This lesson concerns a MoaD/ThiS family protein from Thermoprotei and a 74-residue minibinder designed against it.

Target sequence: MRFCAELLGNLGRSTGGEVCVELEECVEVAEVVGRVLRALGIPLDPEELLVTGEEGEPLPAKVTTCQVGRVRIVRLYRGG

Starting binder: SNPPWYKEGPPEFARKIDRVREILEESGKETEDVLKLKSLIEKFKKNPKEMTKEDFREMFDLIVKFFEQEDEDS

Computed backbone of the complex, before any changes:
Amino acid sequence: MRFCAELLGNLGRSTGGEVCVELEECVEVAEVVGRVLRALGIPLDPEELLVTGEEGEPLPAKVTTCQVGRVRIVRLYRGG
Amino acid sequence: SNPPWYKEGPPEFARKIDRVREILEESGKETEDVLKLKSLIEKFKKNPKEMTKEDFREMFDLIVKFFEQEDEDS
Repeated sequence: MRFCAELLGNLGRSTGGEVCVELEECVEVAEVVGRVLRALGIPLDPEELLVTGEEGEPLPAKVTTCQVGRVRIVRLYRGG
Repeated sequence: SNPPWYKEGPPEFARKIDRVREILEESGKETEDVLKLKSLIEKFKKNPKEMTKEDFREMFDLIVKFFEQEDEDS
């Protein structure tokens, strides 16, 4: 199955704005997001990230990639 | 029945939205975009069930816009 993360703001500048992965089974979205960001070399601080559905809405705790195929991510970082 | 995204997600989401509110207050900015974003955040905090998809989209878009501006003002 295909899961995509839309990376917005300064995250989008370094990544082209979207990353998609192929998954063989349902995985928690929080886990997949963590894998993607680590693979891209992005420093991961969960408190600095807002992960939402396609409309900016909250996602359920422990939501899986079988329930949602696409998320939007913005970093809540005040840059220097 | 109940939307799953509403049940176990909102406390973490609410903490993140409150973090955005804190950052906006620390910025000291009072632009129209910031004031609108603060009003949407307040609506969410007081009456989350009244938030529409359009409200969430607008709130998220304003969040993105704010943090993009912070990056470009370097």

Every structure and every binding effect described here is a computed estimate, not a measurement, and would need experiments to confirm it.

## Variant 1: G9->P and E26->R

The working design is, for now, the starting binder. G9, in the loop before helix 1, lies lightly against the target's L59, P60 and A61. E26, in helix 1, forms a salt bridge with the target's R78. The variant carries mutations G9->P and E26->R. Predicted binding is unchanged, so the working design stays as it is. Neither new residue keeps a steady contact. Arginine cannot pair with R78, since both are positive, yet the contacts do not show why losing that bridge costs so little.

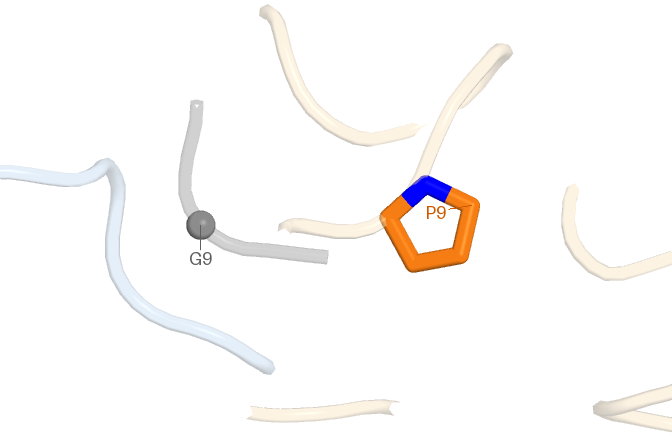
G9->P, with the old side chain in gray and the new one in orange, the old binder being laid onto the new pose; no target residue is close enough to be drawn in blue. Here and below, any dashes link polar atoms that lie close in one sampled model; the description keeps to bonds found in a majority of the models.

## Variant 2: K53->L and F56->H

Both positions are in helix 3, beside the target's loop 55–58. K53 only grazes E55, while F56 packs against G56, E57 and P58. The mutations are K53->L and F56->H. This variant ranks better and becomes the working design. L53 now packs on E55 and E57, H56 keeps E57 and P58, and the binder's D71 gains contact with N10. Leucine's closer packing may help, but the two changes were made together and their shares cannot be separated.

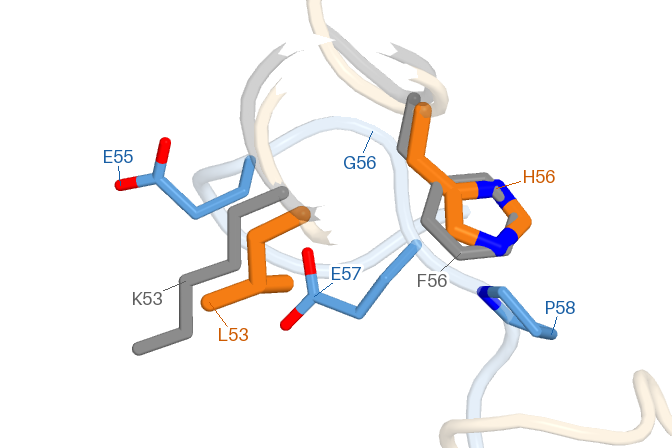
K53->L and F56->H beside target residues E55, G56, E57 and P58.

## Variant 3: P10->Q and D71->E

P10, at the start of helix 1, touches L59 only lightly. D71, near the end of helix 3, hydrogen-bonds to N10 and packs on it. The mutations P10->Q and D71->E are predicted to be neutral together, and the working design is kept. Q10 reaches P60, the binder's Y6 gains P58, and E71 still packs on N10 but without the hydrogen bond. Small gains and a small loss may simply offset each other.

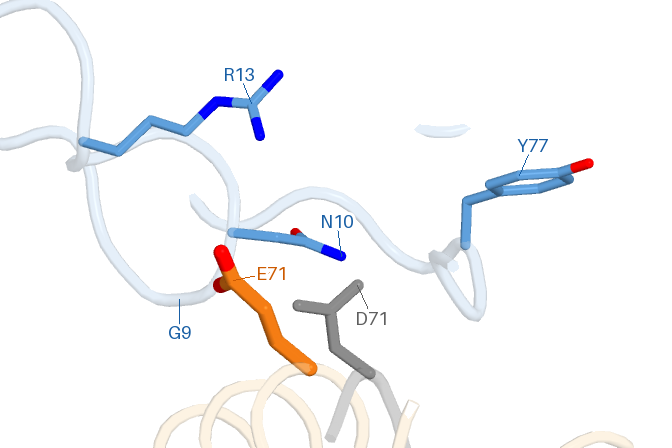
D71->E near target residues G9, N10, R13 and Y77.

## Variant 4: H56->F and F67->L

H56 packs on E57 and P58. F67, further along helix 3, packs on the target's L76 and Y77. Here H56->F restores the original phenylalanine, alongside F67->L. Predicted binding does not change, and the mutations are not carried forward. F56 regains G56, whereas L67 keeps L76 but loses Y77, perhaps because leucine is smaller. Histidine and phenylalanine both look acceptable at 56, with the caution that position 67 changed too.

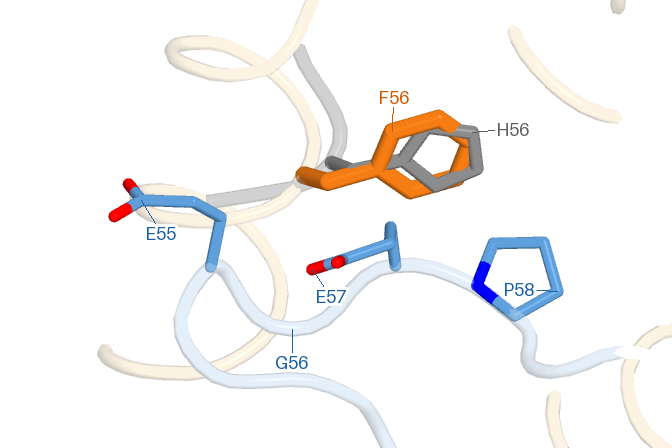
H56->F beside target residues E55, G56, E57 and P58.

## Variant 5: F60->M and F67->A

F60, in helix 3, sits in a mostly greasy patch of the target: L8, L50, T52, G56, R72 and V74. F67 packs on L76 and Y77. The mutations are F60->M and F67->A. The pair ranks level with the working design, which stands. M60 holds only L50, G56 and V74, and A67 has little reach. The binder's I23, L24 and I63 pick up contacts with Y77 or L76, which may compensate.

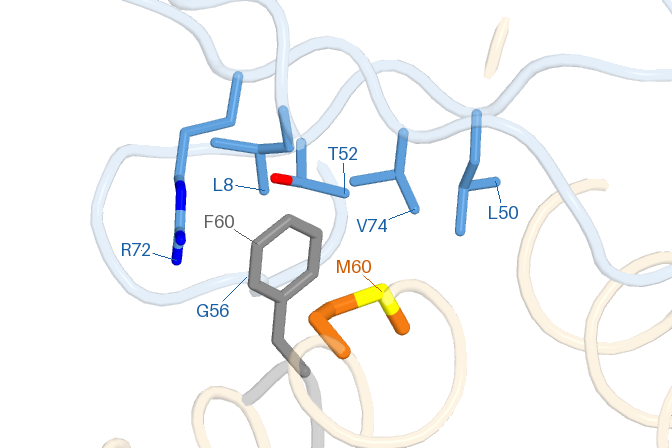
F60->M among target residues L8, L50, T52, G56, R72 and V74.

## Variant 6: R15->Q and S74->Q

R15, in helix 1, forms a salt bridge with the target's E47. S74, at the binder's C-terminal end, has no steady contact. The mutations R15->Q and S74->Q leave predicted binding where it was, and the working design is retained. Neither glutamine makes a steady contact, although the binder's K16 now also packs on L49. Glutamine is uncharged, so the bridge to E47 is gone; apparently this design does not depend on it.

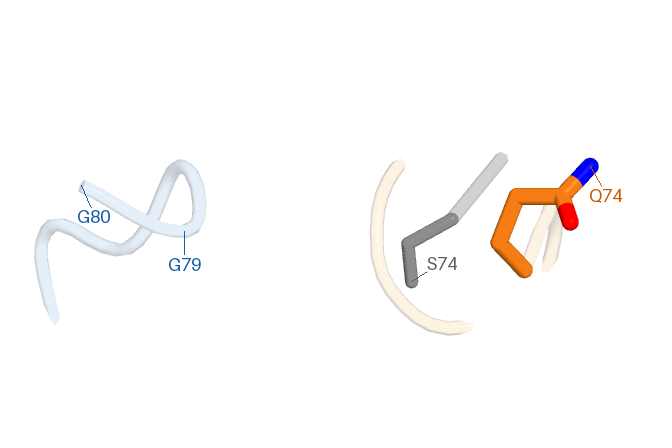
S74->Q near target residues G79 and G80.

## Variant 7: F13->M and E70->P

F13, in helix 1, packs on L50, T52 and P58. E70, in helix 3, lies loosely near G79. With F13->M and E70->P, predicted binding is reduced, and the working design does not change. M13 keeps only P58. Elsewhere, I23 loses R78, D71 loses N10, and the binder's K29 comes close to R78, positive against positive. Proline tends to disturb helices, so the damage could come from either mutation.

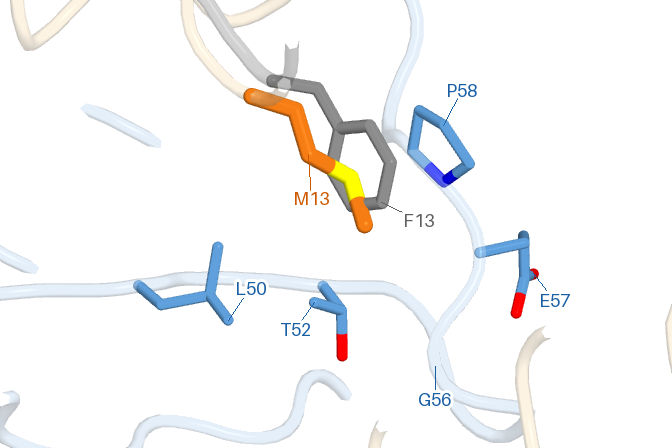
F13->M beside target residues L50, T52, G56, E57 and P58.

## Variant 8: R57->V and F60->L

R57, in helix 3, reaches E55 in two ways: a backbone-to-backbone hydrogen bond and a salt bridge. F60 fills the patch described earlier. The mutations R57->V and F60->L are predicted to be neutral, and neither is adopted. V57 keeps the backbone bond and packs on E55, while L60 retains L8, G56 and R72. The surviving backbone bond, which does not rely on the side chain, may explain why the charge can be spared.

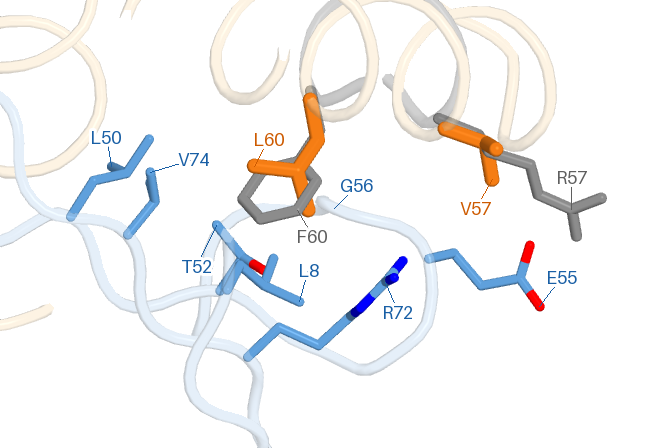
R57->V and F60->L near target residues L8, L50, T52, E55, G56, R72 and V74.

## Variant 9: F13->M and L53->Y

F13 again packs on L50, T52 and P58, and L53 packs on E55 and E57. The mutations are F13->M and L53->Y. Together they are predicted to be strongly deleterious, and the working design stays. M13 keeps L50 and P58, but Y53 finds no steady contact. The backbone bond between R57 and E55 is lost, as is H56's contact with E57. The bulkier tyrosine may not fit beside this loop, though the pair does not isolate its effect.

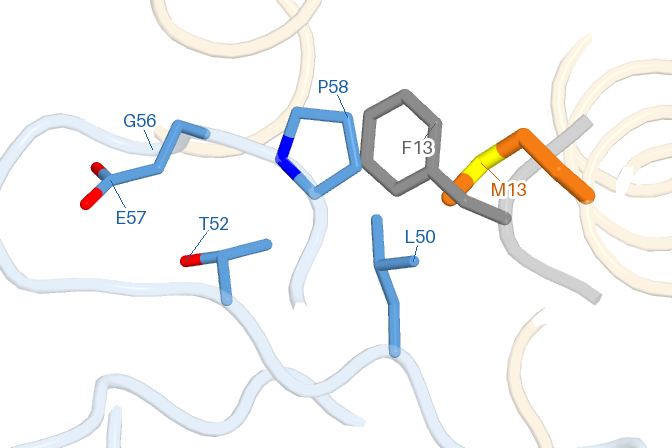
F13->M beside target residues L50, T52, G56, E57 and P58.

## Variant 10: S27->E and F60->Y

S27, in helix 1, brushes R78. F60 packs on L8, L50, T52, G56, R72 and V74. The mutations are S27->E and F60->Y. The variant ranks worse and is set aside, even though E27 gains a salt bridge with R78. Y60 keeps most of its neighbors but loses L50, and D71 loses N10. Tyrosine's added hydroxyl may be poorly suited to a largely greasy patch.

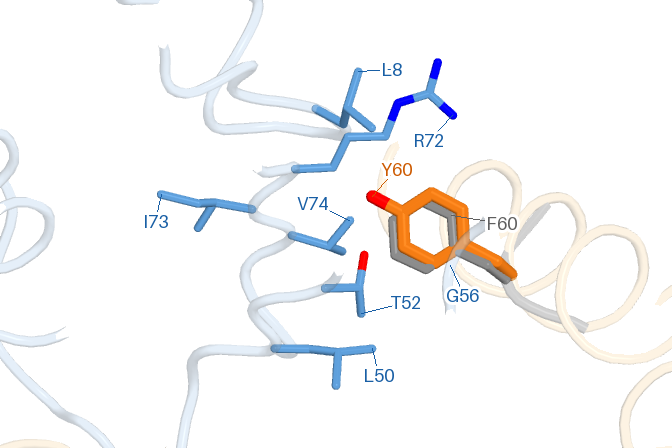
F60->Y among target residues L8, L50, T52, G56, R72, I73 and V74.

## Variant 11: F67->M and E72->A

F67 packs on L76 and Y77, and E72, near the end of helix 3, has no steady contact in the working design. The mutations are F67->M and E72->A. This variant is predicted to boost binding, and both are carried forward. M67 packs on V74 and L76, while A72 touches nothing steadily. Methionine is flexible and greasy, which may suit this patch, but a contribution from E72->A cannot be excluded.

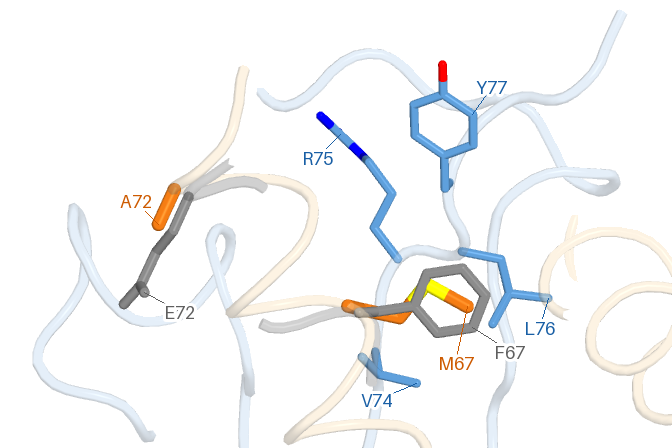
F67->M and E72->A near target residues V74, R75, L76 and Y77.

## Variant 12: F13->L and I23->V

In the new working design, F13 packs on L50 and P58, and I23, in helix 1, packs on L76 and Y77. The mutations F13->L and I23->V shorten both side chains. Predicted binding falls sharply, and the working design is kept. L13 holds only P58 and V23 only Y77. K16 loses L50, and the backbone bond from R57 to E55 disappears. Lost greasy contact is a plausible cause, shared between the two positions.

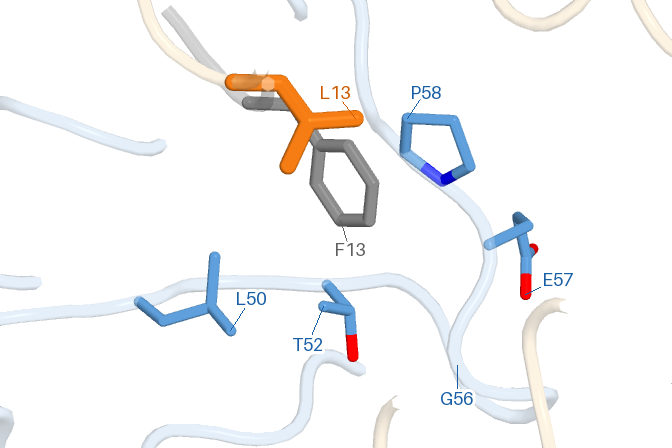
F13->L beside target residues L50, T52, G56, E57 and P58.

## Variant 13: P4->L and P10->L

P4, in the N-terminal loop, has no steady contact, and P10 only skims L59. With P4->L and P10->L, the variant ranks about the same, so the working design remains. L4 still touches nothing steadily, L10 merely grazes P58, and the binder's R19 gains L76. Extra greasy surface probably does little where the target is barely within reach.

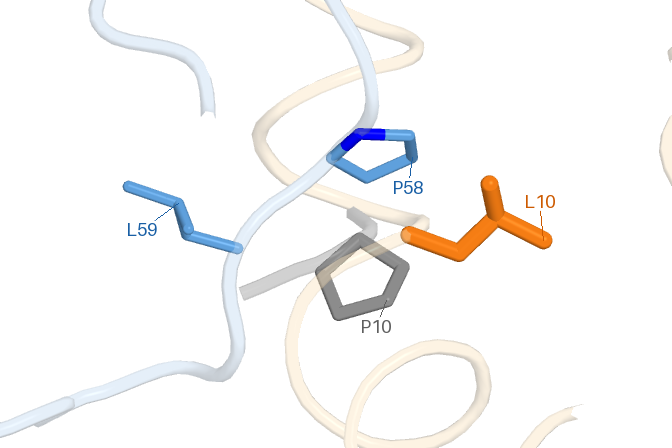
P10->L near target residues P58 and L59.

## Variant 14: F60->W and E68->K

F60 occupies its usual patch, and E68, in helix 3, packs on G9 of the target. The mutations are F60->W and E68->K. They are predicted to diminish binding and are not kept. W60 gains I73 but loses L50 and T52, while K68 still packs on G9. The salt bridge between the binder's D61 and R72 also breaks. Tryptophan may be too large here, although the charge reversal at 68 came with it.

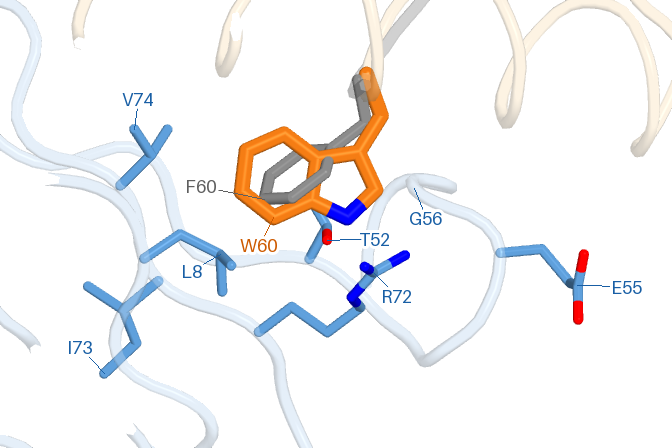
F60->W among target residues L8, T52, E55, G56, R72, I73 and V74.

## Variant 15: K16->I and H56->K

K16, in helix 1, hydrogen-bonds to the backbone of P46 and L49 and packs on E47, L50 and L76. H56 packs on G56, E57 and P58. The mutations are K16->I and H56->K. Predicted binding is reduced by a wide margin, and the working design stands. The model no longer places either new side chain reliably, so new contacts cannot be read. Isoleucine's side chain cannot form hydrogen bonds, which is one likely loss.

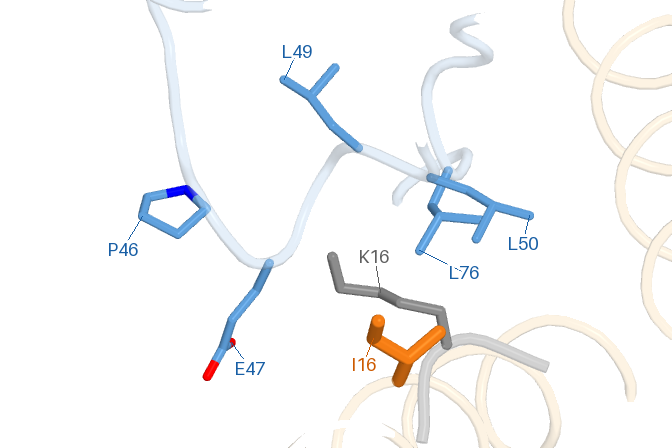
K16->I near target residues P46, E47, L49, L50 and L76.

## Variant 16: G9->L and K16->I

K16->I returns with a different partner, G9->L. G9 rests lightly on L59, P60 and A61, and K16 has the contacts just described. This variant also ranks worse, and the working design is unchanged. L9 packs on P58, and W5, Y6 and I63 of the binder gain contacts too, but I16 keeps only L50. The new greasy contacts apparently do not repay the lost hydrogen bonds.

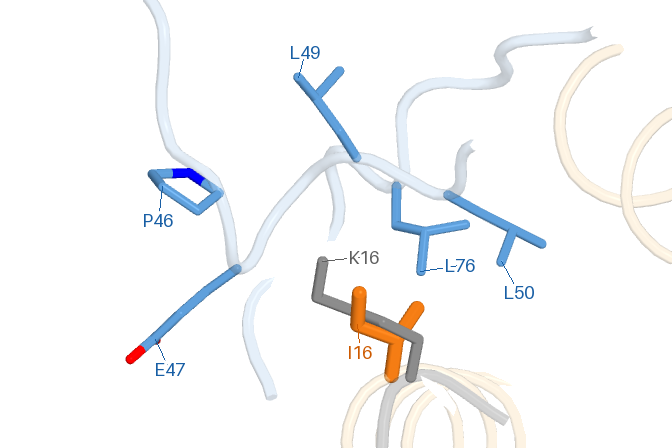
K16->I near target residues P46, E47, L49, L50 and L76.

## Variant 17: R19->L and D71->E

R19, in helix 1, barely meets L76. D71 packs on N10 and forms a salt bridge with R13. The mutations are R19->L and D71->E. Predicted binding is improved, and both enter the working design. L19 makes only light contact. E71 hydrogen-bonds to N10, packs on N10 and Y77, and bridges to R75 instead of R13. The binder's E22 also pairs with R78, and S74 hydrogen-bonds to Y77. Glutamate's extra length may help, but D71->E was neutral in variant 3, so background or R19->L may matter.

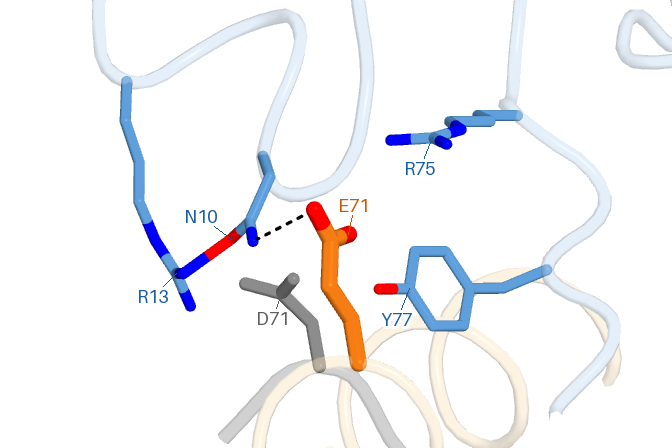
D71->E near target residues N10, R13, R75 and Y77.

## Variant 18: Y6->P and D61->N

Y6, in the N-terminal loop, packs on V29, A30 and V33. D61, in helix 3, forms a salt bridge with R72. The mutations Y6->P and D61->N are predicted to be neutral, and the working design is retained. P6 has no steady contact, and N61, now uncharged, only brushes R72. The contacts lost look substantial, and nothing in the model explains why they cost so little.

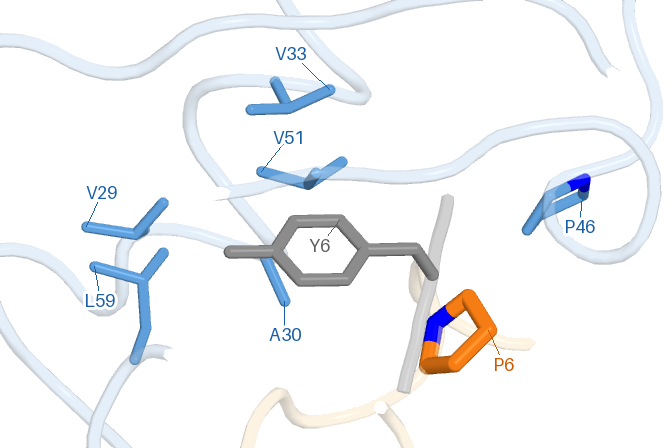
Y6->P near target residues V29, A30, V33, P46, V51 and L59.

## Variant 19: F13->Y and H56->M

F13 packs on L50 and P58; H56 packs on G56, E57 and P58. The mutations are F13->Y and H56->M. The variant ranks worse and is not adopted. Y13 keeps L50 and P58, adds E57, and hydrogen-bonds to the backbone of G56. M56, however, keeps only E57, L53 loses E57, and D61 loses its bridge to R72. Those losses may outweigh the gain at 13.

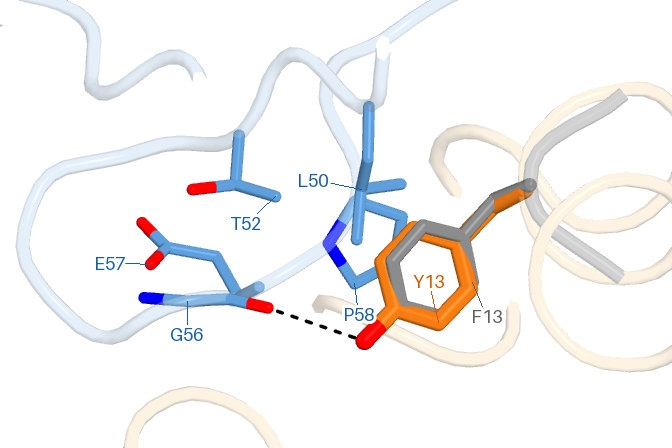
F13->Y beside target residues L50, T52, G56, E57 and P58.

The overall best is the design from variant 17, predicted to bind far better than the starting binder. It carries R19->L, K53->L, F56->H, F67->M, D71->E and E72->A.

Final binder: SNPPWYKEGPPEFARKIDLVREILEESGKETEDVLKLKSLIEKFKKNPKEMTLEDHREMFDLIVKFMEQEEADS

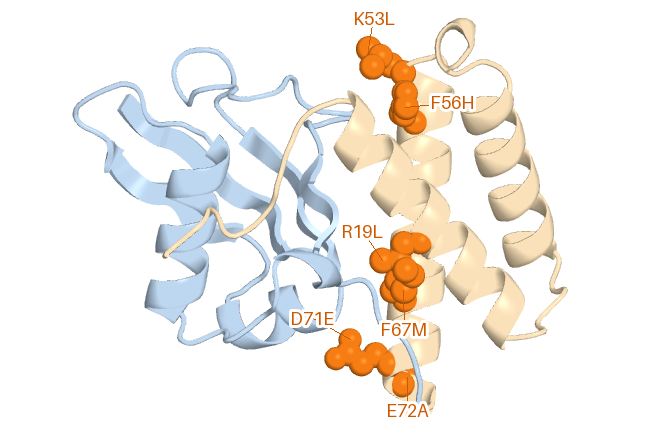
The whole final complex, with the target in pale blue, the binder in pale orange, and the side chains that differ from the start as orange spheres.

## What this target wants from a binder

The predictions favor a greasy core with polar contacts around it. Position 13 favors phenylalanine against L50 and P58: methionine, leucine and tyrosine all appear in weaker variants, though never alone. Position 60 wants a greasy side chain for the patch around L8, L50 and V74. Methionine and leucine are tolerated there, while tyrosine and tryptophan appear only in weaker pairs. Position 16 favors lysine, which reaches the backbone of P46 and L49; isoleucine accompanies a loss both times.

Along helix 3, leucine at 53 and methionine at 67 arrive with improvements, as does glutamate at 71, near N10 and R75, though it was neutral earlier. Position 56 accepts histidine or phenylalanine, while lysine and methionine there appear in weaker pairs.

The target's R72, R75 and R78 invite acidic partners, yet single salt bridges often seem expendable: changes at 15, 26, 57 and 61 were neutral in their pairs. The predictions advise against trading K16's hydrogen bonds for grease, altering F13, or putting a bulky or hydroxyl-bearing ring at 60. Proline within helix 3 and tyrosine at 53 are also best avoided, with less certainty, because each was tried once, alongside a change at F13.